# Nanobody design against Protein ren from Enterobacteriaceae

Target, Protein ren (possibly a single domain of it): MSAKTMKGKQAILRYLETHKTFTAKDVATECGMTINCITKNALDLERARKIVLVSKVWRTVTYRLATPEEQDGTGAQLH

Starting nanobody, numbered sequentially rather than by an antibody scheme: QVQLQESGGGLVAAGGSLRLSCAASGNIRGIVSMGWYRQAPGKERELVASIFLGILENYADSVKGRFTISRDNAKNTVYLAMASLKPEDTAVYYCAARSYRGRLLNYRDVSAYAYWGQGTQVTVSS

Backbone model:
């Protein structure tokens, strides 16, 4: 995992320490990275089951932290 | 229940290095953060380092650049690599773990940590 990819993932998780949800714009604005970079990092975290989609309105995707059950993959949930 | 088992403490000369280990066992499924706190005589327990989801590392300002936290997910073990040790690093070091609570996390809040190790003494001689 590259240093740039790790910085974006860390920025997302740091934002979630104080906010219930995030969008790529929220995190990018706070950390000074591009929206595109944060979007890619969010997709990686979602594939790893660390965050889950809350809503998608037009181009804006909102995420939250996954619960232990969502992170573990138990139940009927598929990615 | 989660059990935390620390190892790696001891006596070391100033400028030296130590590596602490903390192995987690039991019902570890809900654990989202693990880390290290320390308590020197006459002082309150303070954050040293924590790691959230194996990704986000946090450090006390006093240890930044000298200490590195890491996690081995396969072994459910967290390490604290301590370098350039100073006498002021002398303390009992406690491993701590926190589960998901449904609201956002304050990694500095000692009360958010549900599980604690017994502590391991680190003594740095001058």

Every structure and binding outcome here is predicted by computation, and none has been measured.

## 1. Gly30Arg and Tyr100Arg

The first step makes two swaps in the starting binder, Gly30Arg in CDR1 and Tyr100Arg in CDR3. Gly30 grazes the target's Pro68, while Tyr100 lies against its Leu65, Thr67 and Pro68.

Predicted affinity falls, and the starting design remains the incumbent. The variant has no reliable placement on the target. Long, charged side chains may suit this largely nonpolar patch poorly, though either swap could be responsible.

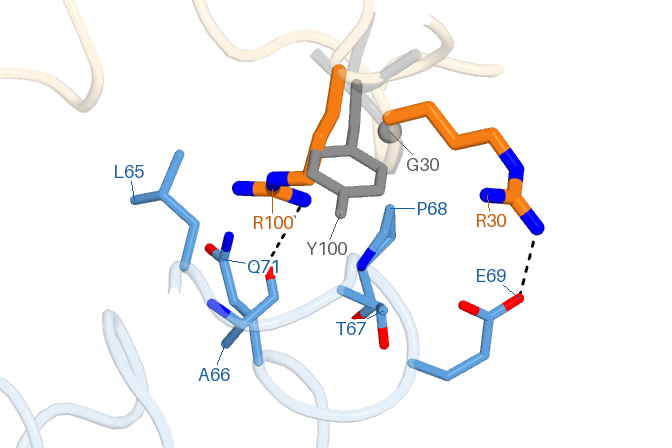
Tyr100Arg and Gly30Arg near the target's Leu65, Thr67 and Pro68, with old side chains gray, new ones orange and target residues blue. Dashes in these pictures mark polar contacts in a single prediction; the text follows the consensus of the predictions, so the two can differ.

## 2. Arg29Lys and Tyr100Gly

Arg29Lys replaces a CDR1 residue that forms a salt bridge with the target's Asp72. Tyr100Gly removes the ring resting on the target's Leu65, Thr67 and Pro68.

Predicted affinity is essentially unchanged, so the incumbent stays. The binder shifts position, with Lys29 touching Asp72 without a salt bridge and Gly100 only brushing Pro68. Neither original side chain appears indispensable, perhaps because the shift compensates.

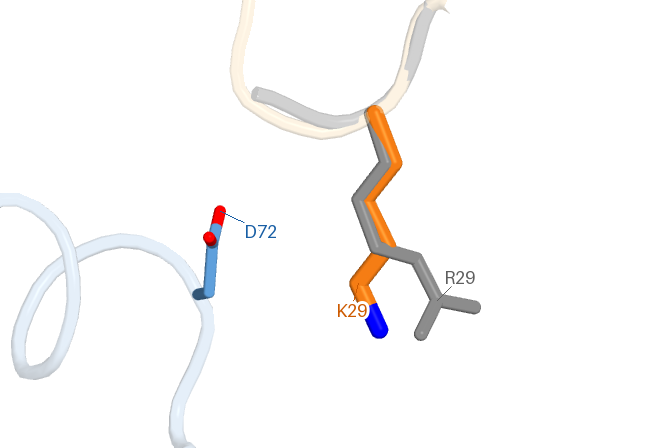
Arg29Lys beside the target's Asp72, with the old binder overlaid on the new pose.

## 3. Gly30Lys and Ile55Leu

Gly30Lys adds a positive side chain where the binder skims the target's Pro68. Ile55Leu alters a CDR2 residue that sits against the target's Lys9 and Leu13 and makes a backbone hydrogen bond to Gln10.

The pair is predicted to impair binding and is dropped. No trustworthy complex emerges. Leucine is as hydrophobic as isoleucine but branches farther from the backbone, so shape may matter, as may the lost glycine.

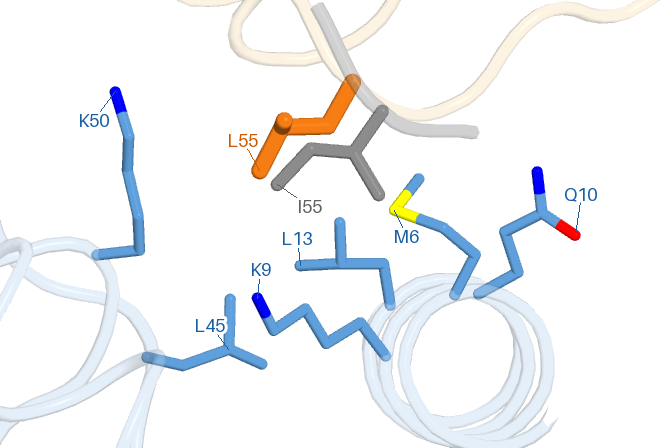
Ile55Leu among the target's Lys9, Gln10, Leu13 and Lys50.

## 4. Arg103Tyr

Arg103Tyr is a lone swap in CDR3, where the arginine has no lasting contact with the target.

Predicted affinity rises, and this variant becomes the incumbent. Tyr103 settles against the target's Leu65. The binder's Arg29 also gains contact with the target's Pro68 and Glu69, and its Phe52 with Glu17. The gain belongs to this swap, probably because a ring covers the hydrophobic leucine better than a flexible, charged chain does.

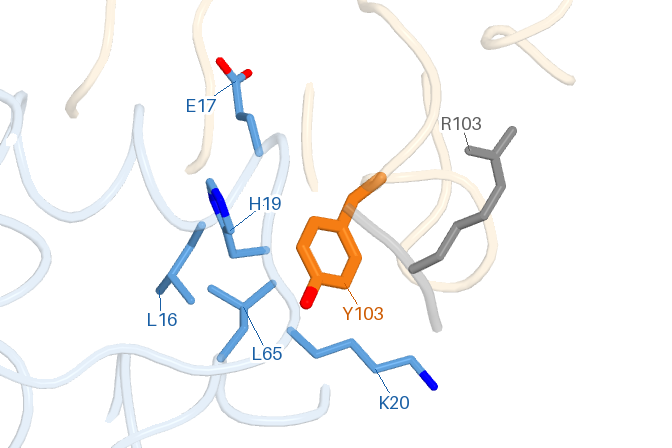
Arg103Tyr near the target's Leu16, Glu17 and Leu65, with the old binder overlaid on the new pose.

## 5. Leu56His and Glu57Asp

Leu56His and Glu57Asp change neighbors in CDR2. Leu56 lies along a target helix, touching Gln10, Leu13, Arg14 and Glu17, whereas Glu57 only brushes Gln10 and Arg14.

Predicted affinity falls sharply, and the incumbent stands. The complex can no longer be modelled with confidence. Leu56 has much more contact to lose, which makes its replacement by a polar ring the likelier cause.

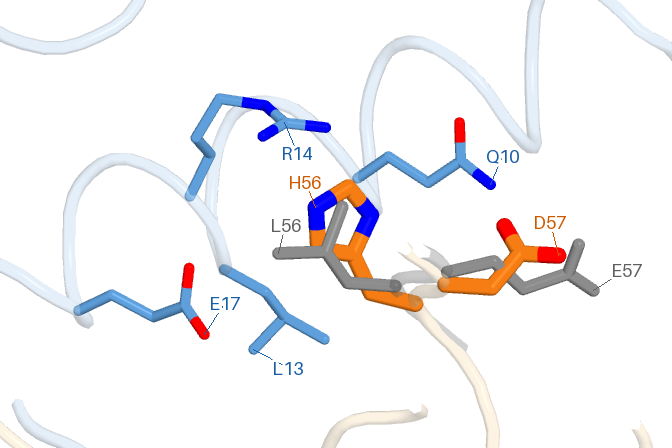
Leu56His and Glu57Asp by the target's Gln10, Leu13, Arg14 and Glu17, with the variant overlaid on the earlier pose.

## 6. Leu56Ser and Tyr103Leu

Leu56Ser puts a small polar group in place of the leucine on the target's Gln10, Leu13, Arg14 and Glu17. Tyr103Leu replaces the ring on the target's Leu65.

Together they are predicted to impair binding severely, and neither is kept. The binder's position becomes uncertain. Both swaps shrink side chains that cover target leucines, so lost hydrophobic contact is a plausible explanation.

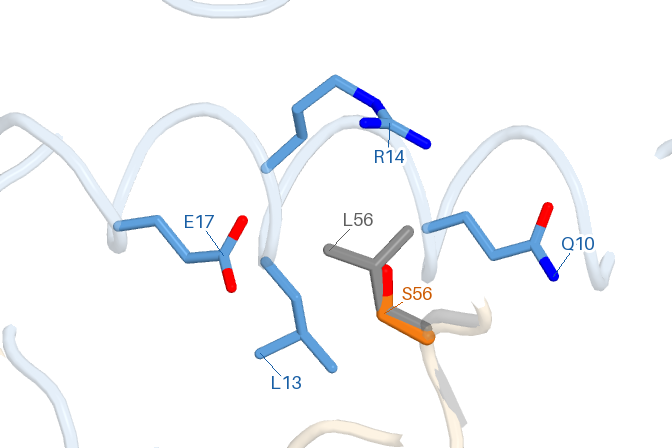
Leu56Ser facing the target's Gln10, Leu13, Arg14 and Glu17, with the variant overlaid on the earlier pose.

## 7. Gly30Glu and Tyr103Glu

Gly30Glu and Tyr103Glu place acids where the binder grazes the target's Pro68 and rests on its Leu65, respectively.

The incumbent holds, as predicted affinity falls. Glu30 still only grazes Pro68, and Glu103 makes no sustained contact. The binder's Tyr107 gains the target's Glu17, but its Arg29 loses Pro68 and Glu69, and its Leu53 loses Leu13. Much of step 4 is undone, suggesting that neither charge substitutes for the ring at 103.

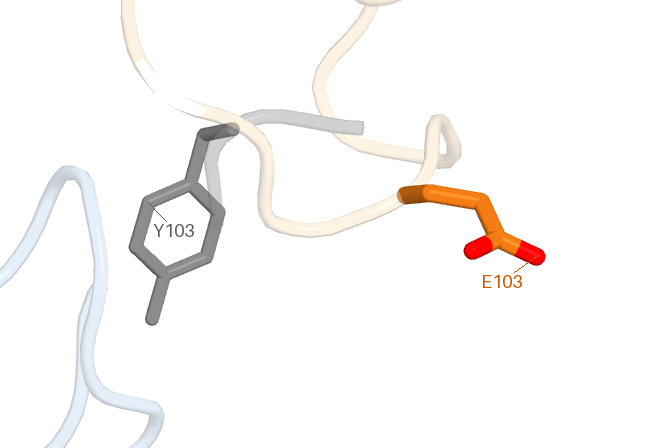
Tyr103Glu, with the old binder overlaid on the new pose and no target residue near enough to draw.

## 8. Asn58Arg and Arg101Glu

Asn58Arg replaces a CDR2 residue that hydrogen-bonds to the target's Arg14. Arg101Glu reverses the charge of a CDR3 residue with no regular target contact.

These swaps are predicted to improve binding, and both enter the new incumbent. Arg58 forms a salt bridge with the target's Glu17, despite lying near the like-charged Arg14, while Glu101 remains unengaged. The bridge is the visible candidate for the gain, but an indirect contribution from Glu101 cannot be excluded.

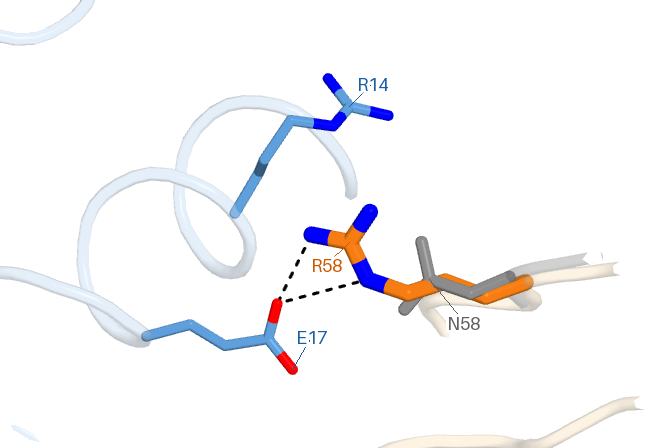
Asn58Arg beside the target's Arg14 and Glu17.

## 9. Leu56Gly and Tyr100Lys

Leu56Gly removes a side chain now touching the target's Gln10, Leu13 and Arg14. Tyr100Lys exchanges the ring on the target's Leu65, Thr67 and Pro68 for a positive chain.

Predicted affinity falls steeply, leaving the incumbent in place. No dependable binding arrangement is found. Step 2 tolerated losing the Tyr100 ring, so suspicion rests on the missing leucine, the added charge at 100, or both.

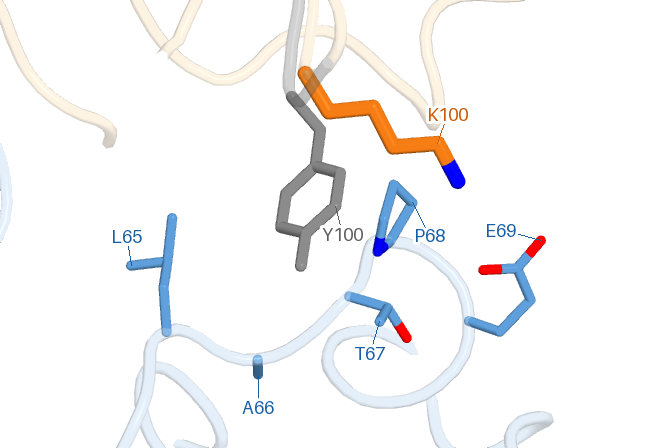
Tyr100Lys near the target's Leu65, Thr67 and Pro68, with the variant overlaid on the earlier pose.

## 10. Phe52Tyr and Leu56Tyr

Phe52Tyr adds a hydroxyl to a CDR2 ring that contacts the target's Leu13, Glu17 and Leu65. Leu56Tyr enlarges the residue on the target's Gln10, Leu13 and Arg14.

The combination is predicted to impair binding greatly and is discarded. The model cannot place the binder reliably. Both positions meet the target's Leu13, where there may be little room for extra bulk or polar groups.

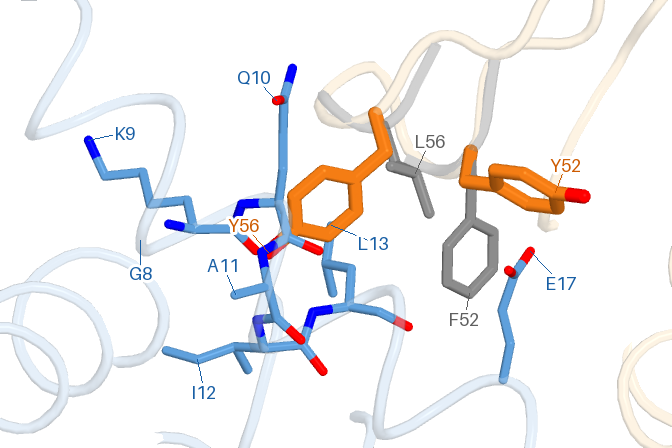
Leu56Tyr and Phe52Tyr around the target's Gln10, Leu13 and Glu17, with the variant overlaid on the earlier pose.

## 11. Arg29His and Arg58Met

Arg29His replaces the arginine that touches the target's Pro68 and forms a salt bridge with Asp72. Arg58Met replaces the one paired with the target's Glu17, near Arg14.

A large fall in predicted affinity keeps the incumbent unchanged. His29 touches and hydrogen-bonds to Asp72, while Met58 hardly reaches Glu17. Losing both salt bridges probably explains the result. Step 2 tolerated losing the Asp72 bridge, which hints that position 58 matters more.

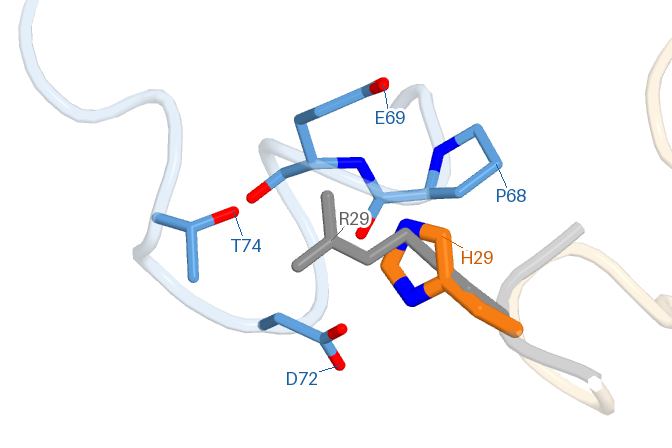
Arg29His near the target's Pro68 and Asp72.

## 12. Tyr107Asn

Tyr107Asn changes a CDR3 residue that has only glancing contact with the target's Glu17.

Predicted affinity falls, so the tyrosine stays. Asn107 lies against Glu17 and hydrogen-bonds to the target backbone at Leu16 and Glu17. Elsewhere, the binder's Tyr103 hydrogen-bonds to the Leu16 backbone, its Leu53 gains Leu65 and its Leu56 gains Glu17. However, the binder's Arg29, Leu53 and Ile55 lose the target's Pro68, Leu13 and Lys9, respectively. The new hydrogen bonds apparently do not repay the disturbed packing.

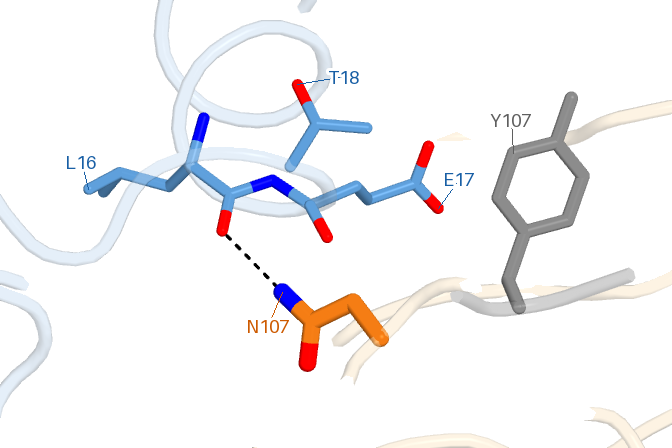
Tyr107Asn by the target's Leu16, Glu17 and Thr18, with the old binder overlaid on the new pose.

## 13. Phe52Ile and Ile55Leu

Phe52Ile removes the ring on the target's Leu13, Glu17 and Leu65. Ile55Leu reshapes the residue that touches the target's Lys9 and Leu13 and makes a backbone hydrogen bond to Gln10.

The swaps are predicted to impair binding heavily, and the incumbent carries on. As in step 3, which shares Ile55Leu, the placement is unreliable. Both positions stay hydrophobic, so this surface seems to need particular shapes.

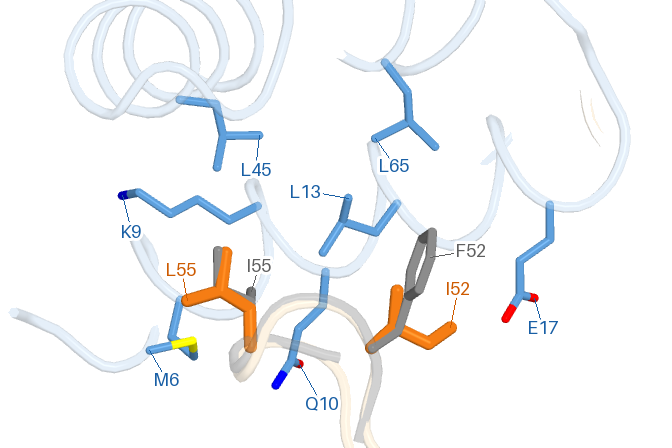
Ile55Leu and Phe52Ile among the target's Lys9, Gln10, Leu13, Glu17 and Leu65.

## 14. Leu53Met and Asn106Asp

Leu53Met changes a CDR2 residue resting on the target's Leu13 and Lys50. Asn106Asp adds a charge at a CDR3 position with no persistent target contact.

Predicted affinity rises, and both swaps pass into the new incumbent. Met53 keeps the old contacts, reaches the target's Leu65 and makes a backbone hydrogen bond to Lys50, which the binder's Ile55 now also touches. Asp106 stays out of contact. Methionine's longer, flexible chain probably fits better between the target leucines, although the swaps are not tested separately.

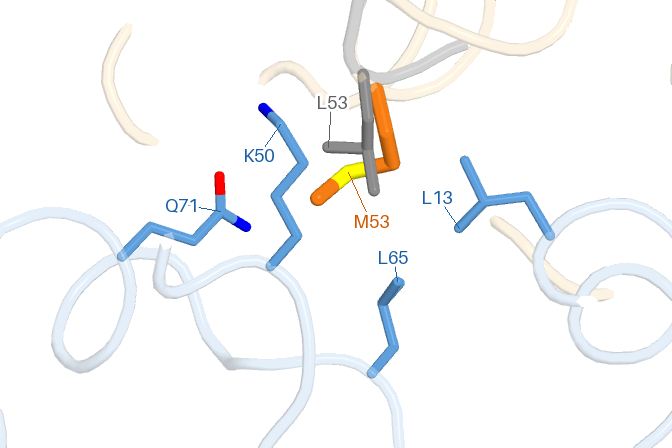
Leu53Met among the target's Leu13, Lys50 and Leu65.

## 15. Val32Ile and Leu104Tyr

Val32Ile enlarges a CDR1 residue that skims the target's Gln71. Leu104Tyr puts a ring at a CDR3 position that now lies against the target's Thr18, His19 and Lys20.

Predicted affinity falls a long way, and neither swap is retained. Tyr104 keeps the same partners, and Ile32 brushes the target's Leu65. The binder's Arg58 gains contact with the target's Arg14, and its Tyr100 with Ala66 and the Leu65 backbone. Meanwhile, the binder's Met53 loses its hydrogen bond to Lys50, Arg29 loses Pro68 and Ile55 loses Lys9. The added bulk may pull CDR2 out of its best fit.

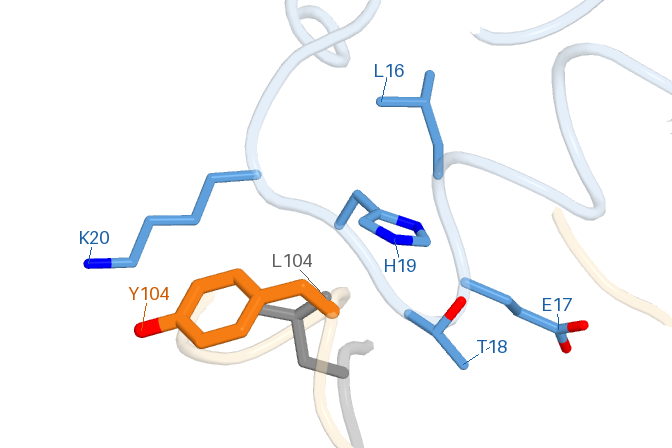
Leu104Tyr against the target's Thr18, His19 and Lys20.

## 16. Val32Ile and Ser33Ala

Val32Ile, at the light contact with the target's Gln71, is now paired with Ser33Ala, at a CDR1 position that does not consistently meet the target.

This pair is predicted to impair binding, so the incumbent remains. Contacts at both positions are unchanged, yet the binder's Arg98 loses a salt bridge with the target's Glu17. The local contacts do not explain this, and an indirect effect on CDR3 is possible.

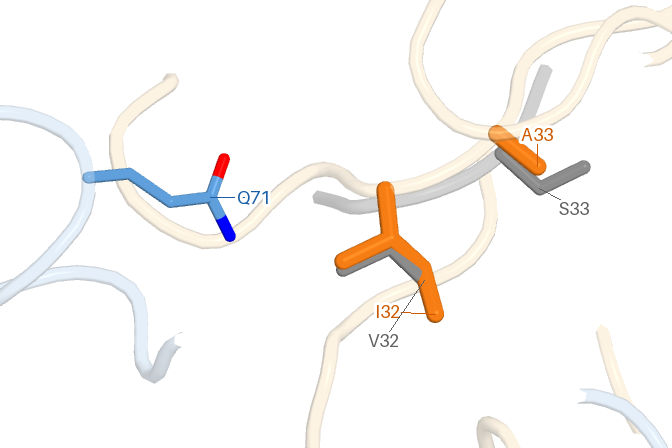
Val32Ile and Ser33Ala, with the target's Gln71.

## 17. Leu104Tyr and Asp109Ser

Leu104Tyr again replaces the leucine on the target's Thr18, His19 and Lys20. Asp109Ser removes a CDR3 charge that has no stable target partner.

Predicted affinity falls markedly, and the incumbent is kept. Tyr104 touches only His19 and Lys20, and Ser109 is unengaged. The binder's Arg58 gains contact with the target's Arg14, and its Tyr100 hydrogen-bonds to Arg64 and the Leu65 backbone. But the binder's Met53 loses its hydrogen bond to Lys50, and Ile55 loses Lys9 and Lys50. The resemblance to step 15 suggests that the shared Leu104Tyr disturbs CDR2.

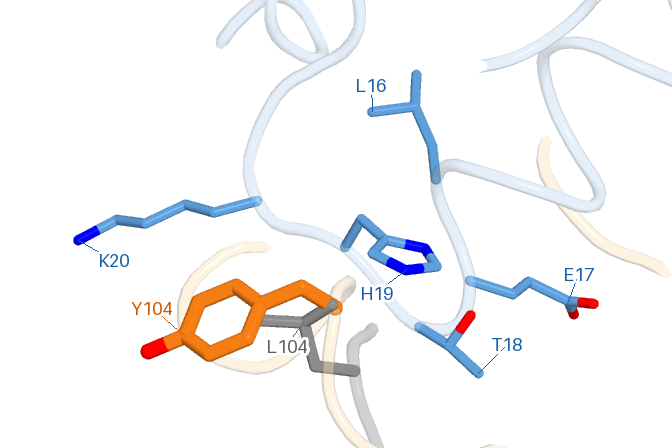
Leu104Tyr near the target's Thr18, His19 and Lys20.

## The best design and what the target wants

The best design comes from step 14 and carries Leu53Met, Asn58Arg, Arg101Glu, Arg103Tyr and Asn106Asp. Its predicted affinity is far above that of the start, and its interface is modelled with confidence.

Final sequence: QVQLQESGGGLVAAGGSLRLSCAASGNIRGIVSMGWYRQAPGKERELVASIFMGILERYADSVKGRFTISRDNAKNTVYLAMASLKPEDTAVYYCAARSYEGYLLDYRDVSAYAYWGQGTQVTVSS

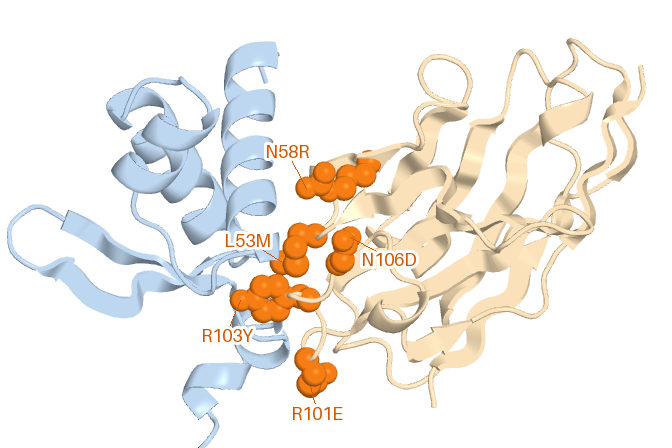
The whole final complex, with the target pale blue, the binder pale orange and side chains that differ from the start as orange spheres.

The predictions favor closely fitted hydrophobic side chains over the target's Leu13 and Leu65. The binder's Phe52, Met53, Ile55 and Leu56 surround Leu13, and its Tyr100 and Tyr103 help cover Leu65, with the clearest evidence for the ring at 103. Around this core, they favor Arg58 and Arg98 paired with the target's Glu17, and leucine at binder position 104 against the Thr18 to Lys20 stretch. The binder's Arg29 pairs with the target's Asp72, though it and Tyr100 appear more replaceable.

Most swaps come in pairs, so individual blame is tentative. The predictions argue against replacing the binder's Leu56, reshaping Phe52 or Ile55, adding bulk at 32 or 104, and putting charge at 30, 100 or 103. They also favor keeping Tyr107, since extra hydrogen bonds do not help here when they come with lost packing around the target's Lys9 and Leu13.